# A nanobody interface on an ArsR/SmtB transcription factor

The surface under study is a patch of helices and adjoining loops on an ArsR/SmtB family transcription factor from Pseudomonadota. The binder is a nanobody, and its starting design cannot be placed on the target with confidence. All structures and binding outcomes here come from computation rather than experiment.

Target: MNEDQAVSALGALAHAQRLRVFRALVVAGPAGLNPSVIADQLGIARSALSFHLKELAHAHLVSVEQQGRNLIYRADFSCMNGLLGYLTEHCCEGAACDRKTAL

Starting nanobody: QVQLQESGGGLVQAGGSLRLSCAASGSISSIDAMGWYRQAPGKQRELLASISSDGMIVYADSVKDRFTISRDNAKNTVYLQINSLKPEDTAVYYCNSWEFKALFDLEQYWGQGTQVTVSS

Co-folded model of the target and the binder:
């Protein structure tokens, strides 16, 4: 992950409603959720949710799958893993973060 | 290693209720979320409800008014209260858990399932 990608992901999460949307998709796990469920359970207007889902998808934090007439959104952990790797690259000072590759 | 054991399924008449239980054992301190799925014959497995370790809950749209997920942390057990049952709720109900096994790896665990049969 490069700096531009990290800034994009952080920017997408830097909004209270988008953070709640992302967290709900994490809790749903691999099954994901359709937009109507997300809107109803989080109390978010559908037009605002559509915008938030587009922002999250553009930053690669969520994926979308079309199942017939329904869209299923899922949290995409590959982007989050890349972001955490980027942010911690220098903070561990070669400590616990690198010990997983030992042995 | 998480083991999940479902119970509480059975035969019930339409309009009735059941309470499903899923007891978790093994490495339970690492569980990030638990949930309930079901699979009817010839259908895909579908999420019904999920609850995170910090208490955030989500429901599938089809069941949000009839089903309630809850957790007893002392017993490491998650419950699904299923009310106003309809014949179309007939399925095998599965407990699921998932966790990050490492910093960036997701791992899932499944119970064996419990049969719920709703007669008209």
């Amino acid at each position: 992950m490069n700096e531009d990608q990290a800034v994009s992901a952080l920017g997408a999460l830097a909004h209270a409603q988008r953070l709640r949307v992302f967290r709900a998709l994490v809790v749903a796990g691999p099954a994901g959720l359709n937009p109507s469920v997300i809107a109803d359970q989080l109390g978010i207007a559908r037009s605002a949710l559509s915008f938030h889902l587009k922002e999250l998808a553009h930053a690669h934090l969520v994926s979308v799958e079309q199942q017939g007439r329904n869209l299923i959104y899922r949290a995409d952990f590959s982007c989050m893993n890349g972001l955490l790797g980027y942010l911690t690259e220098h903070c561990c000072e070669g400590a616990a973060c690198d010990r997983k590759t030992a042995l | 290693q998480v083991q999940l054991q479902e119970s509480g399924g059975g035969l019930v008449q339409a309009g009735g209720s059941l309470r499903l239980s899923c007891a978790a054992s093994g490495s339970i301190s690492s569980i990030d979320a638990m949930g309930w799925y079901r699979q009817a014959p010839g259908k895909q497995r579908e999420l019904l409800a999920s609850i995170s370790s910090d208490g955030m809950i989500v429901y599938a749209d089809s069941v949000k008014d009839r089903f309630t997920i809850s957790r007893d942390n002392a017993k490491n057990t998650v419950y699904l209260q299923i009310n106003s049952l309809k014949p179309e709720d007939t399925a095998v109900y599965y407990c699921n858990s998932w966790e990050f096994k490492a910093l960036f790896d997701l791992e899932q665990y499944w119970g064996q399932g419990t049969q719920v049969t709703v007669s008209s």

Residues are numbered sequentially along each chain, without an antibody numbering scheme. Each step mutates the working design, the best nanobody so far, and is compared with it. Mutations carry forward only where stated.

## The CDR2 and CDR3 loops

With I51->W + F100->L installed, the nanobody is predicted to be an inferior binder. The pair enlarges a CDR2 side chain and removes a CDR3 ring. Neither design docks convincingly, so contacts cannot explain the loss.

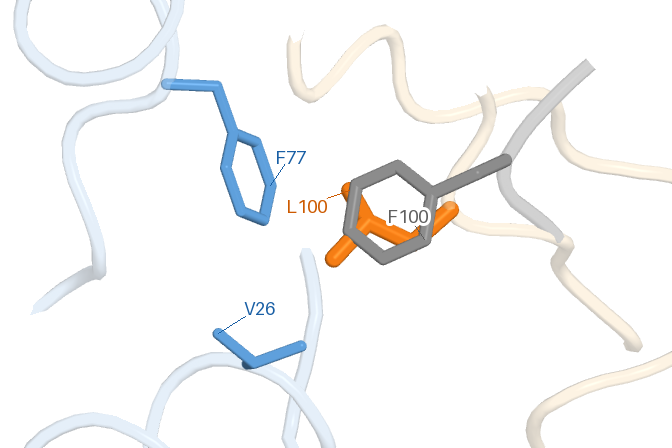
F100->L near target V26 and F77, with the old binder laid onto the new pose; the old side chain is gray, the new one orange and target residues blue. Here and below, any dashes link polar atoms that lie close in one sampled model; the discussion ignores those that don't recur across predictions.

Checked in silico, S50->G + Y59->P looks like a downgrade. Glycine loosens a backbone and proline constrains it, so either could disturb CDR2, but the binding geometry is again too uncertain to tell.

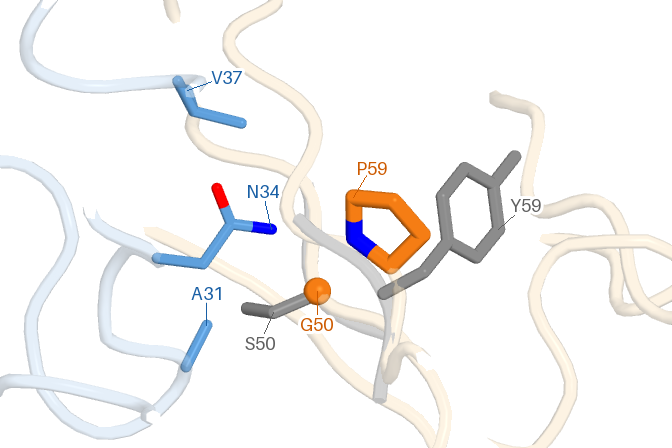
Y59->P + S50->G near target A31, N34 and V37, with the old binder laid onto the new pose.

Introduced into the starting design, I57->R + W98->M produces a large predicted gain in binding. A defined pose emerges, in which CDR3's M98 rests against target V27 and G29 while CDR2's R57 only grazes target Q41. Flexible methionine may fit this spot better than bulky tryptophan, although the mutations are not tested separately. Both enter the working design.

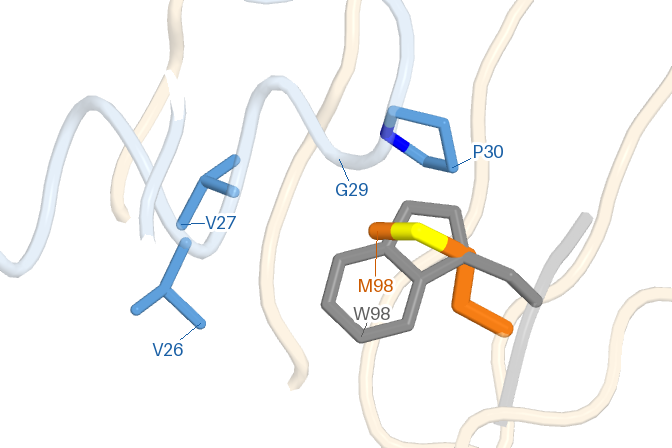
W98->M beside target V26, V27, G29 and P30.

## CDR2 and the helical surface

In the V58->P + Y59->F variant, the modelled association is far weaker than in the working design, and the pose becomes unreliable. Binder V58 had nestled among target A24, V27, A28 and L33, while the backbone of Y59 hydrogen-bonded to target Q41. Phenylalanine could in principle keep that bond, so distortion of the strand by proline is the likelier cause.

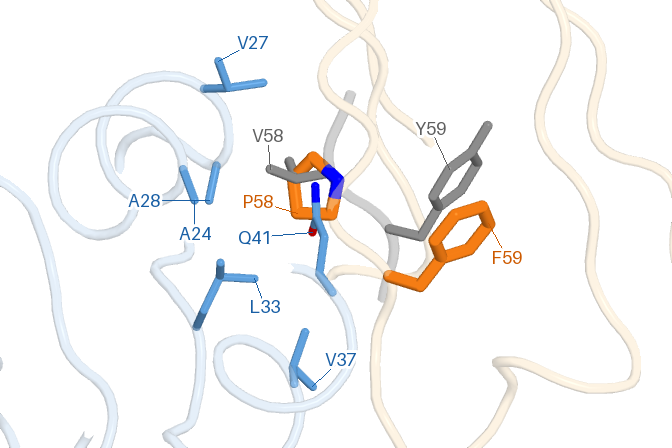
V58->P + Y59->F beside target A24, V27, A28, L33, V37 and Q41.

Variant Y59->I + F104->M behaves in the model as roughly equivalent to the working design and is not retained. I59 trades the hydrogen bond for light contact with target V37 and Q41. In CDR3, M104 keeps phenylalanine's contacts with target F77, M80 and N81, including a backbone hydrogen bond to N81, but loses L84. Neither aromatic ring appears indispensable here.

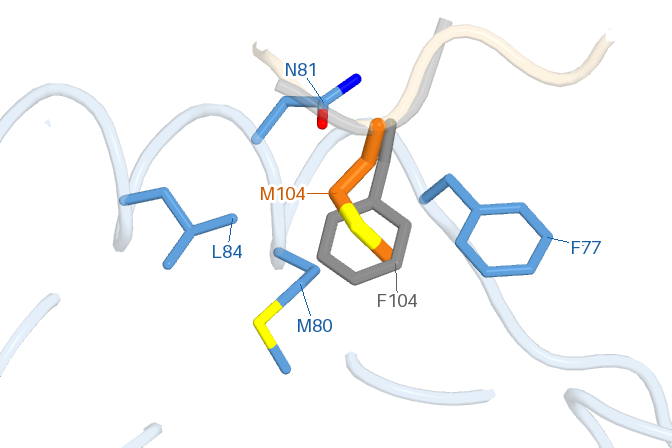
F104->M beside target F77, M80, N81 and L84.

With S52->L + M98->Y installed, the nanobody is expected to be a poorer binder. L52 presses against target V27, which serine only brushed, whereas Y98 keeps target G29 and gives up V27. The extra bulk may fit poorly at one or both positions.

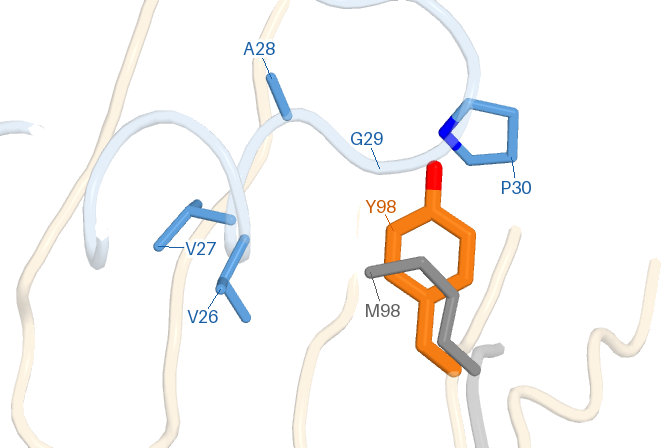
M98->Y beside the target stretch from V26 to P30.

In silico, M56->Q + Y59->S looks like a severe downgrade, leaving no dependable pose. Binder M56 had lain across target R23, A24 and V27, and Y59 had bonded to target Q41. Glutamine's polar amide plausibly suits that largely nonpolar seat poorly, though serine may share the blame.

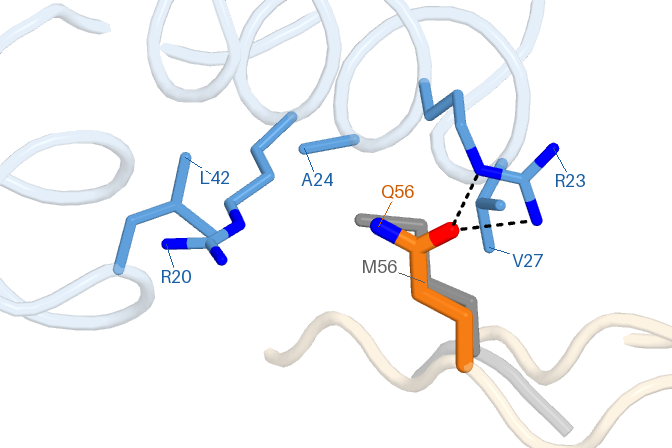
M56->Q beside target R20, R23, A24, V27 and L42.

Added to the working design, V58->L + F104->L produces a large computed loss, and the nanobody no longer docks reliably. Both mutations preserve hydrophobicity, which points to shape. Leucine may be too long for valine's place by target A24 and A28, or may cover target F77, M80 and L84 less well than phenylalanine.

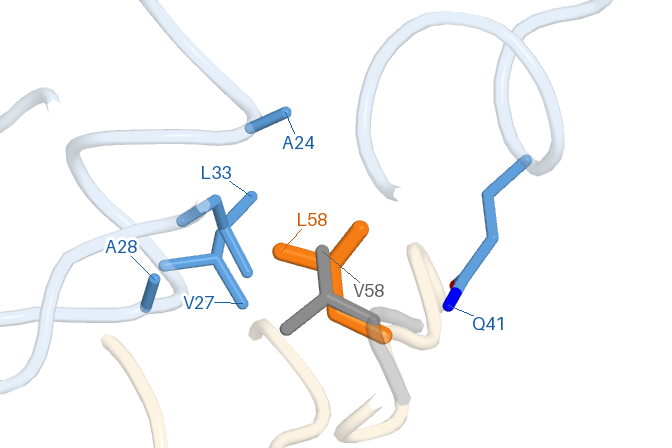
V58->L beside target A24, V27, A28, L33 and Q41.

In the D54->Q + M56->Q variant, predicted binding is far weaker and the pose is again uncertain. Binder D54 had formed a salt bridge with target R23, with M56 lying against the same arginine. Removing the charge and making its neighbour polar probably undermines both ways of holding R23.

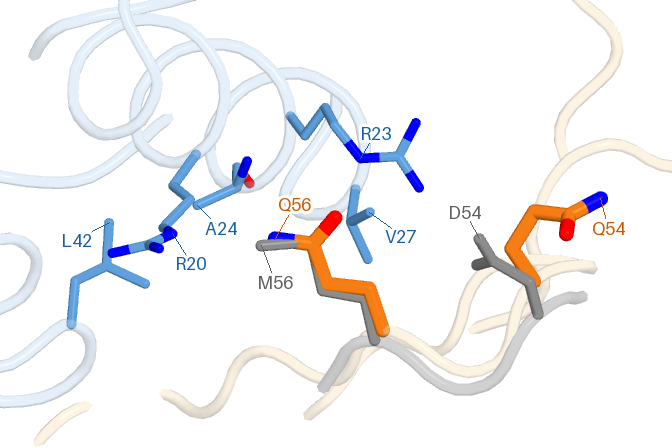
M56->Q + D54->Q beside target R20, R23, A24, V27 and L42.

Variant I51->L + M56->L is modelled as a compromised binder. Position 51 skims target V27 as before, while L56 keeps target R23 and V27 but loses A24. Branched leucine may follow this helix less closely than methionine does.

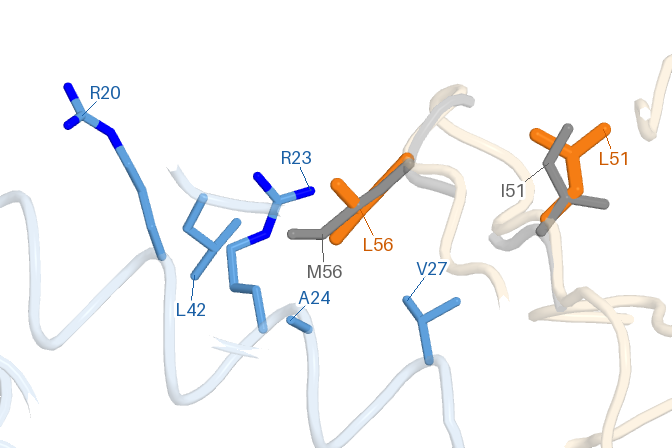
M56->L + I51->L beside target R20, R23, A24, V27 and L42.

## CDR1 and its neighbouring loops

With A33->V + K101->G installed, the nanobody is predicted to be a superior binder. Neither original residue had a consistent partner. Now CDR1's V33 meets target V27, and CDR3's G101 lightly touches target R99. Added nonpolar contact and removal of a positive charge near an arginine may both help, even though binder M98 loses target V27 and binder L103 stops packing against target N81. Both mutations carry forward.

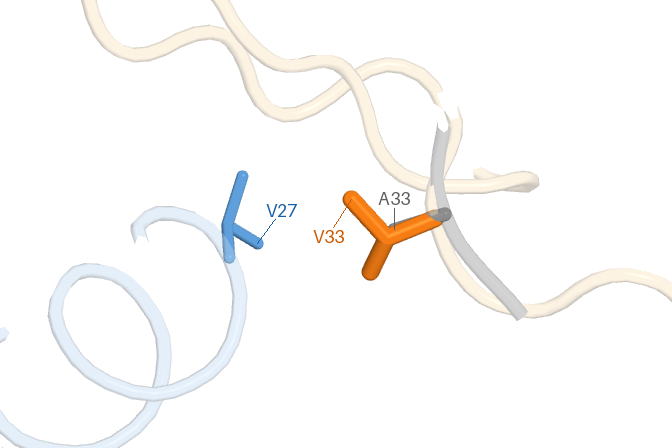
A33->V beside target V27.

Checked computationally, S50->F + M56->L looks like a major downgrade, with no trustworthy pose. Binder S50 had sat against target V27 and hydrogen-bonded to its backbone. Phenylalanine cannot make that side-chain bond and probably crowds the site, while methionine's fit over target R23, A24 and V27 is also at stake.

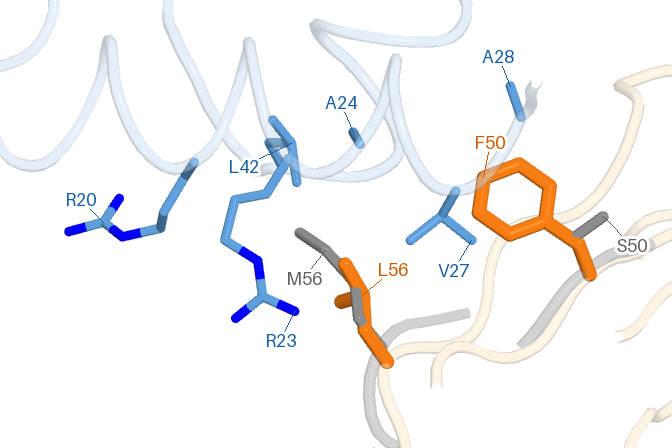
M56->L + S50->F near target R20, R23, A24, V27, A28 and L42, with the variant laid onto the earlier design's pose.

Introduced into the working design, D32->L + R57->H produces essentially no net change in predicted binding and is set aside. L32 forfeits aspartate's salt bridges to target R99 and K100, while H57 grazes target V27 as well as Q41. CDR3 also shifts: binder F100 exchanges target V26 for M80, F104 loses target F77 and M80, and L106 gains target F77. The salt bridges may contribute little, or their loss may be offset.

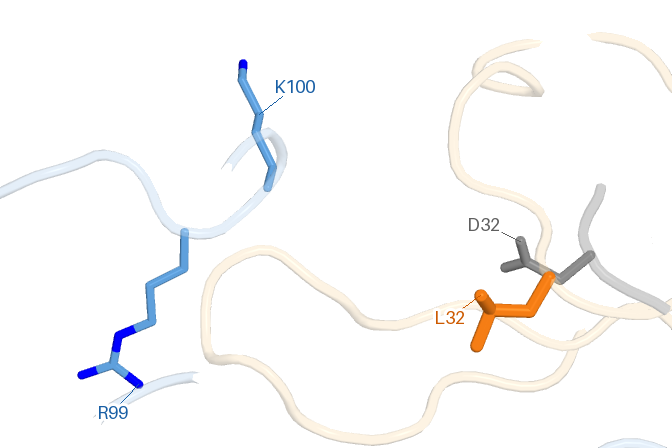
D32->L beside target R99 and K100.

In the S52->A + D105->Q variant, computed binding is about as strong as in the working design, which stays unchanged. A52 keeps serine's faint contact with target V27 but not R23, and CDR3 position 105 has no regular partner before or after. The serine hydroxyl seems dispensable.

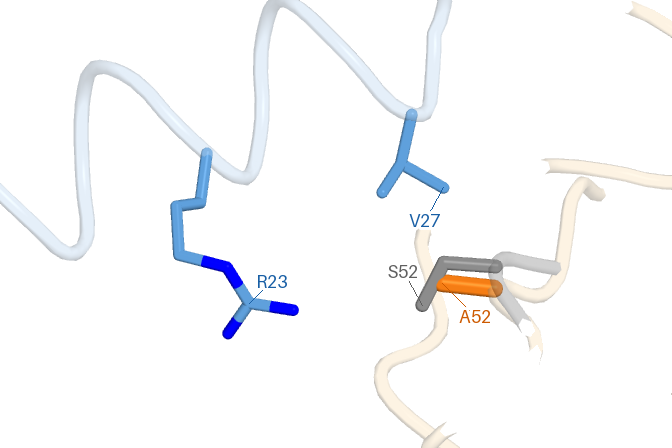
S52->A beside target R23 and V27.

Variant I28->T + D105->Q is modelled as an improved binder. Position 28 in CDR1 has no persistent target contact with either side chain, and Q105 only brushes target N81. Elsewhere, binder A102, F104 and L106 gain contacts with target R99, V26 and F77, respectively. The benefit therefore seems indirect, perhaps a resettling of CDR3. Since D105->Q brought no gain alongside S52->A, threonine or the combination may be responsible. Both mutations join the working design.

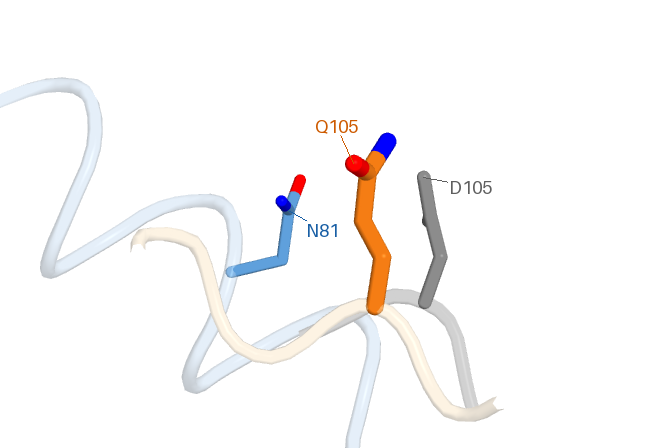
D105->Q beside target N81.

## CDR3 and the surface around target V26 and F77

With R57->I + F100->L installed, the nanobody is expected to be an inferior binder. Position 57 still only grazes target Q41. L100 keeps target F77 and adds a backbone hydrogen bond to target R99, but loses V26. Binder L103, F104 and L106 also lose target L84, V26 and F77, respectively, suggesting that the ring at 100 helps organise the loop.

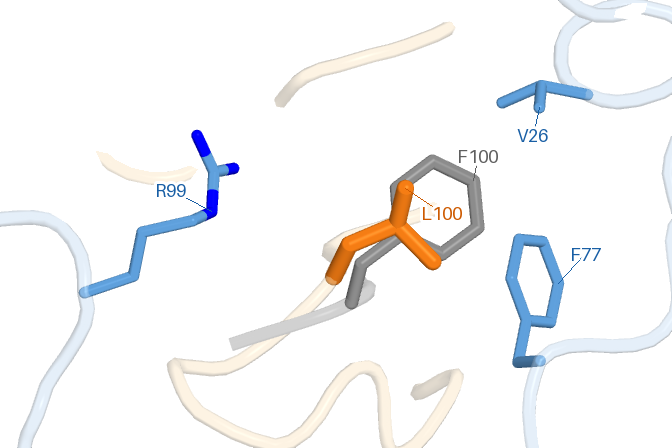
F100->L beside target V26, F77 and R99.

In silico, G101->P + F104->L looks like a downgrade. Binder F104 had spanned target V26, F77, M80, N81 and L84, whereas L104 makes only a backbone hydrogen bond to N81. Position 101 moves its light touch from target R99 to N81, and binder L106 loses target F77. Leucine's shorter reach, proline's rigidity or both may pull the loop off this patch.

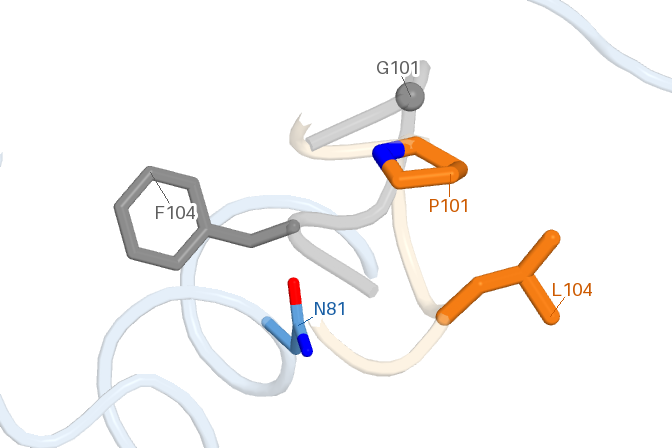
F104->L + G101->P near target N81, with the old binder laid onto the new pose.

Added to the working design, S52->Y + M98->Y produces a large predicted loss. Y52 leans more fully on target V27 than serine did. Y98 keeps target G29 and adds hydrogen bonds to the target backbone at V26, V27 and G29, while binder F104 gains a backbone bond to target N81. However, binder A102, L103 and F104 lose their packing with target R99, L84 and V26, respectively. The new bonds apparently fail to repay the displacement of CDR3.

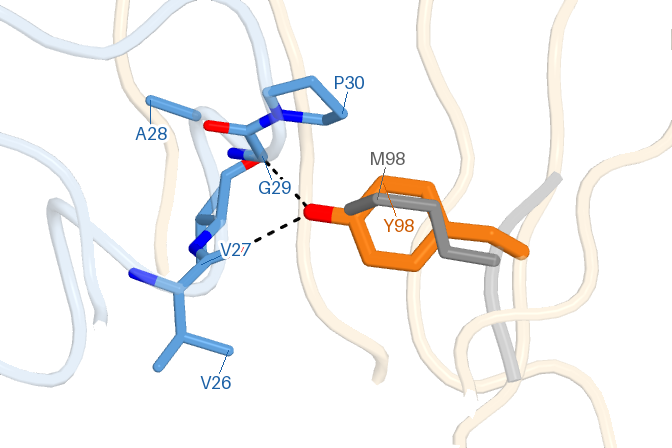
M98->Y beside target V26, V27, A28, G29 and P30.

## The assembled interface

The best design overall carries I28->T + A33->V + I57->R + W98->M + K101->G + D105->Q. It is predicted to bind far better than the start, with moderate confidence in the modelled interface.

Final nanobody: QVQLQESGGGLVQAGGSLRLSCAASGSTSSIDVMGWYRQAPGKQRELLASISSDGMRVYADSVKDRFTISRDNAKNTVYLQINSLKPEDTAVYYCNSMEFGALFQLEQYWGQGTQVTVSS

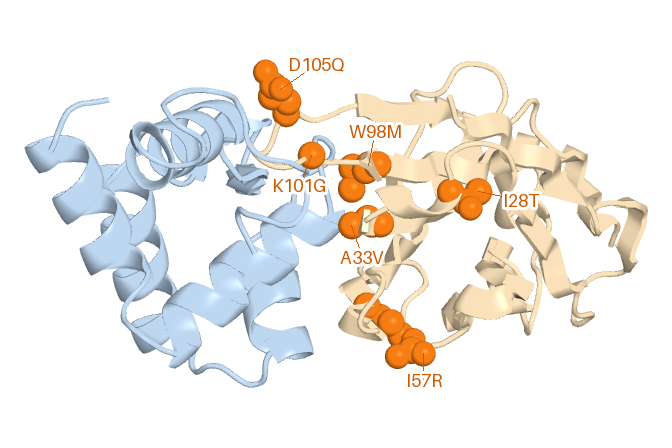
The whole final complex, with the target pale blue, the binder pale orange and side chains that differ from the start as orange spheres.

Because mutations come in pairs, the preferences at single positions remain inferences. Around target V27, the predictions favor compact, closely fitted side chains: valine at binder 33 and 58, a hydrogen-bonding serine at 50, and serine or alanine at 52. They favor flexible methionine at 56 and 98, and aspartate at 54 opposite target R23. Over target V26, F77, M80 and L84, they favor phenylalanine at binder 100 and 104, with methionine tolerated at 104 and support from L103 and L106. Framework residues L47, D61 and K64 extend the interface to target A28, A31, V37 and D40, but are untested.

The predictions disfavor designs with bulky residues at binder 50 or 52, aromatic rings at 98, glutamine at 56, leucine at 56, 58, 100 or 104, or proline at 58, 59 or 101. On this target, the models appear to reward preserved packing more than extra hydrogen bonds.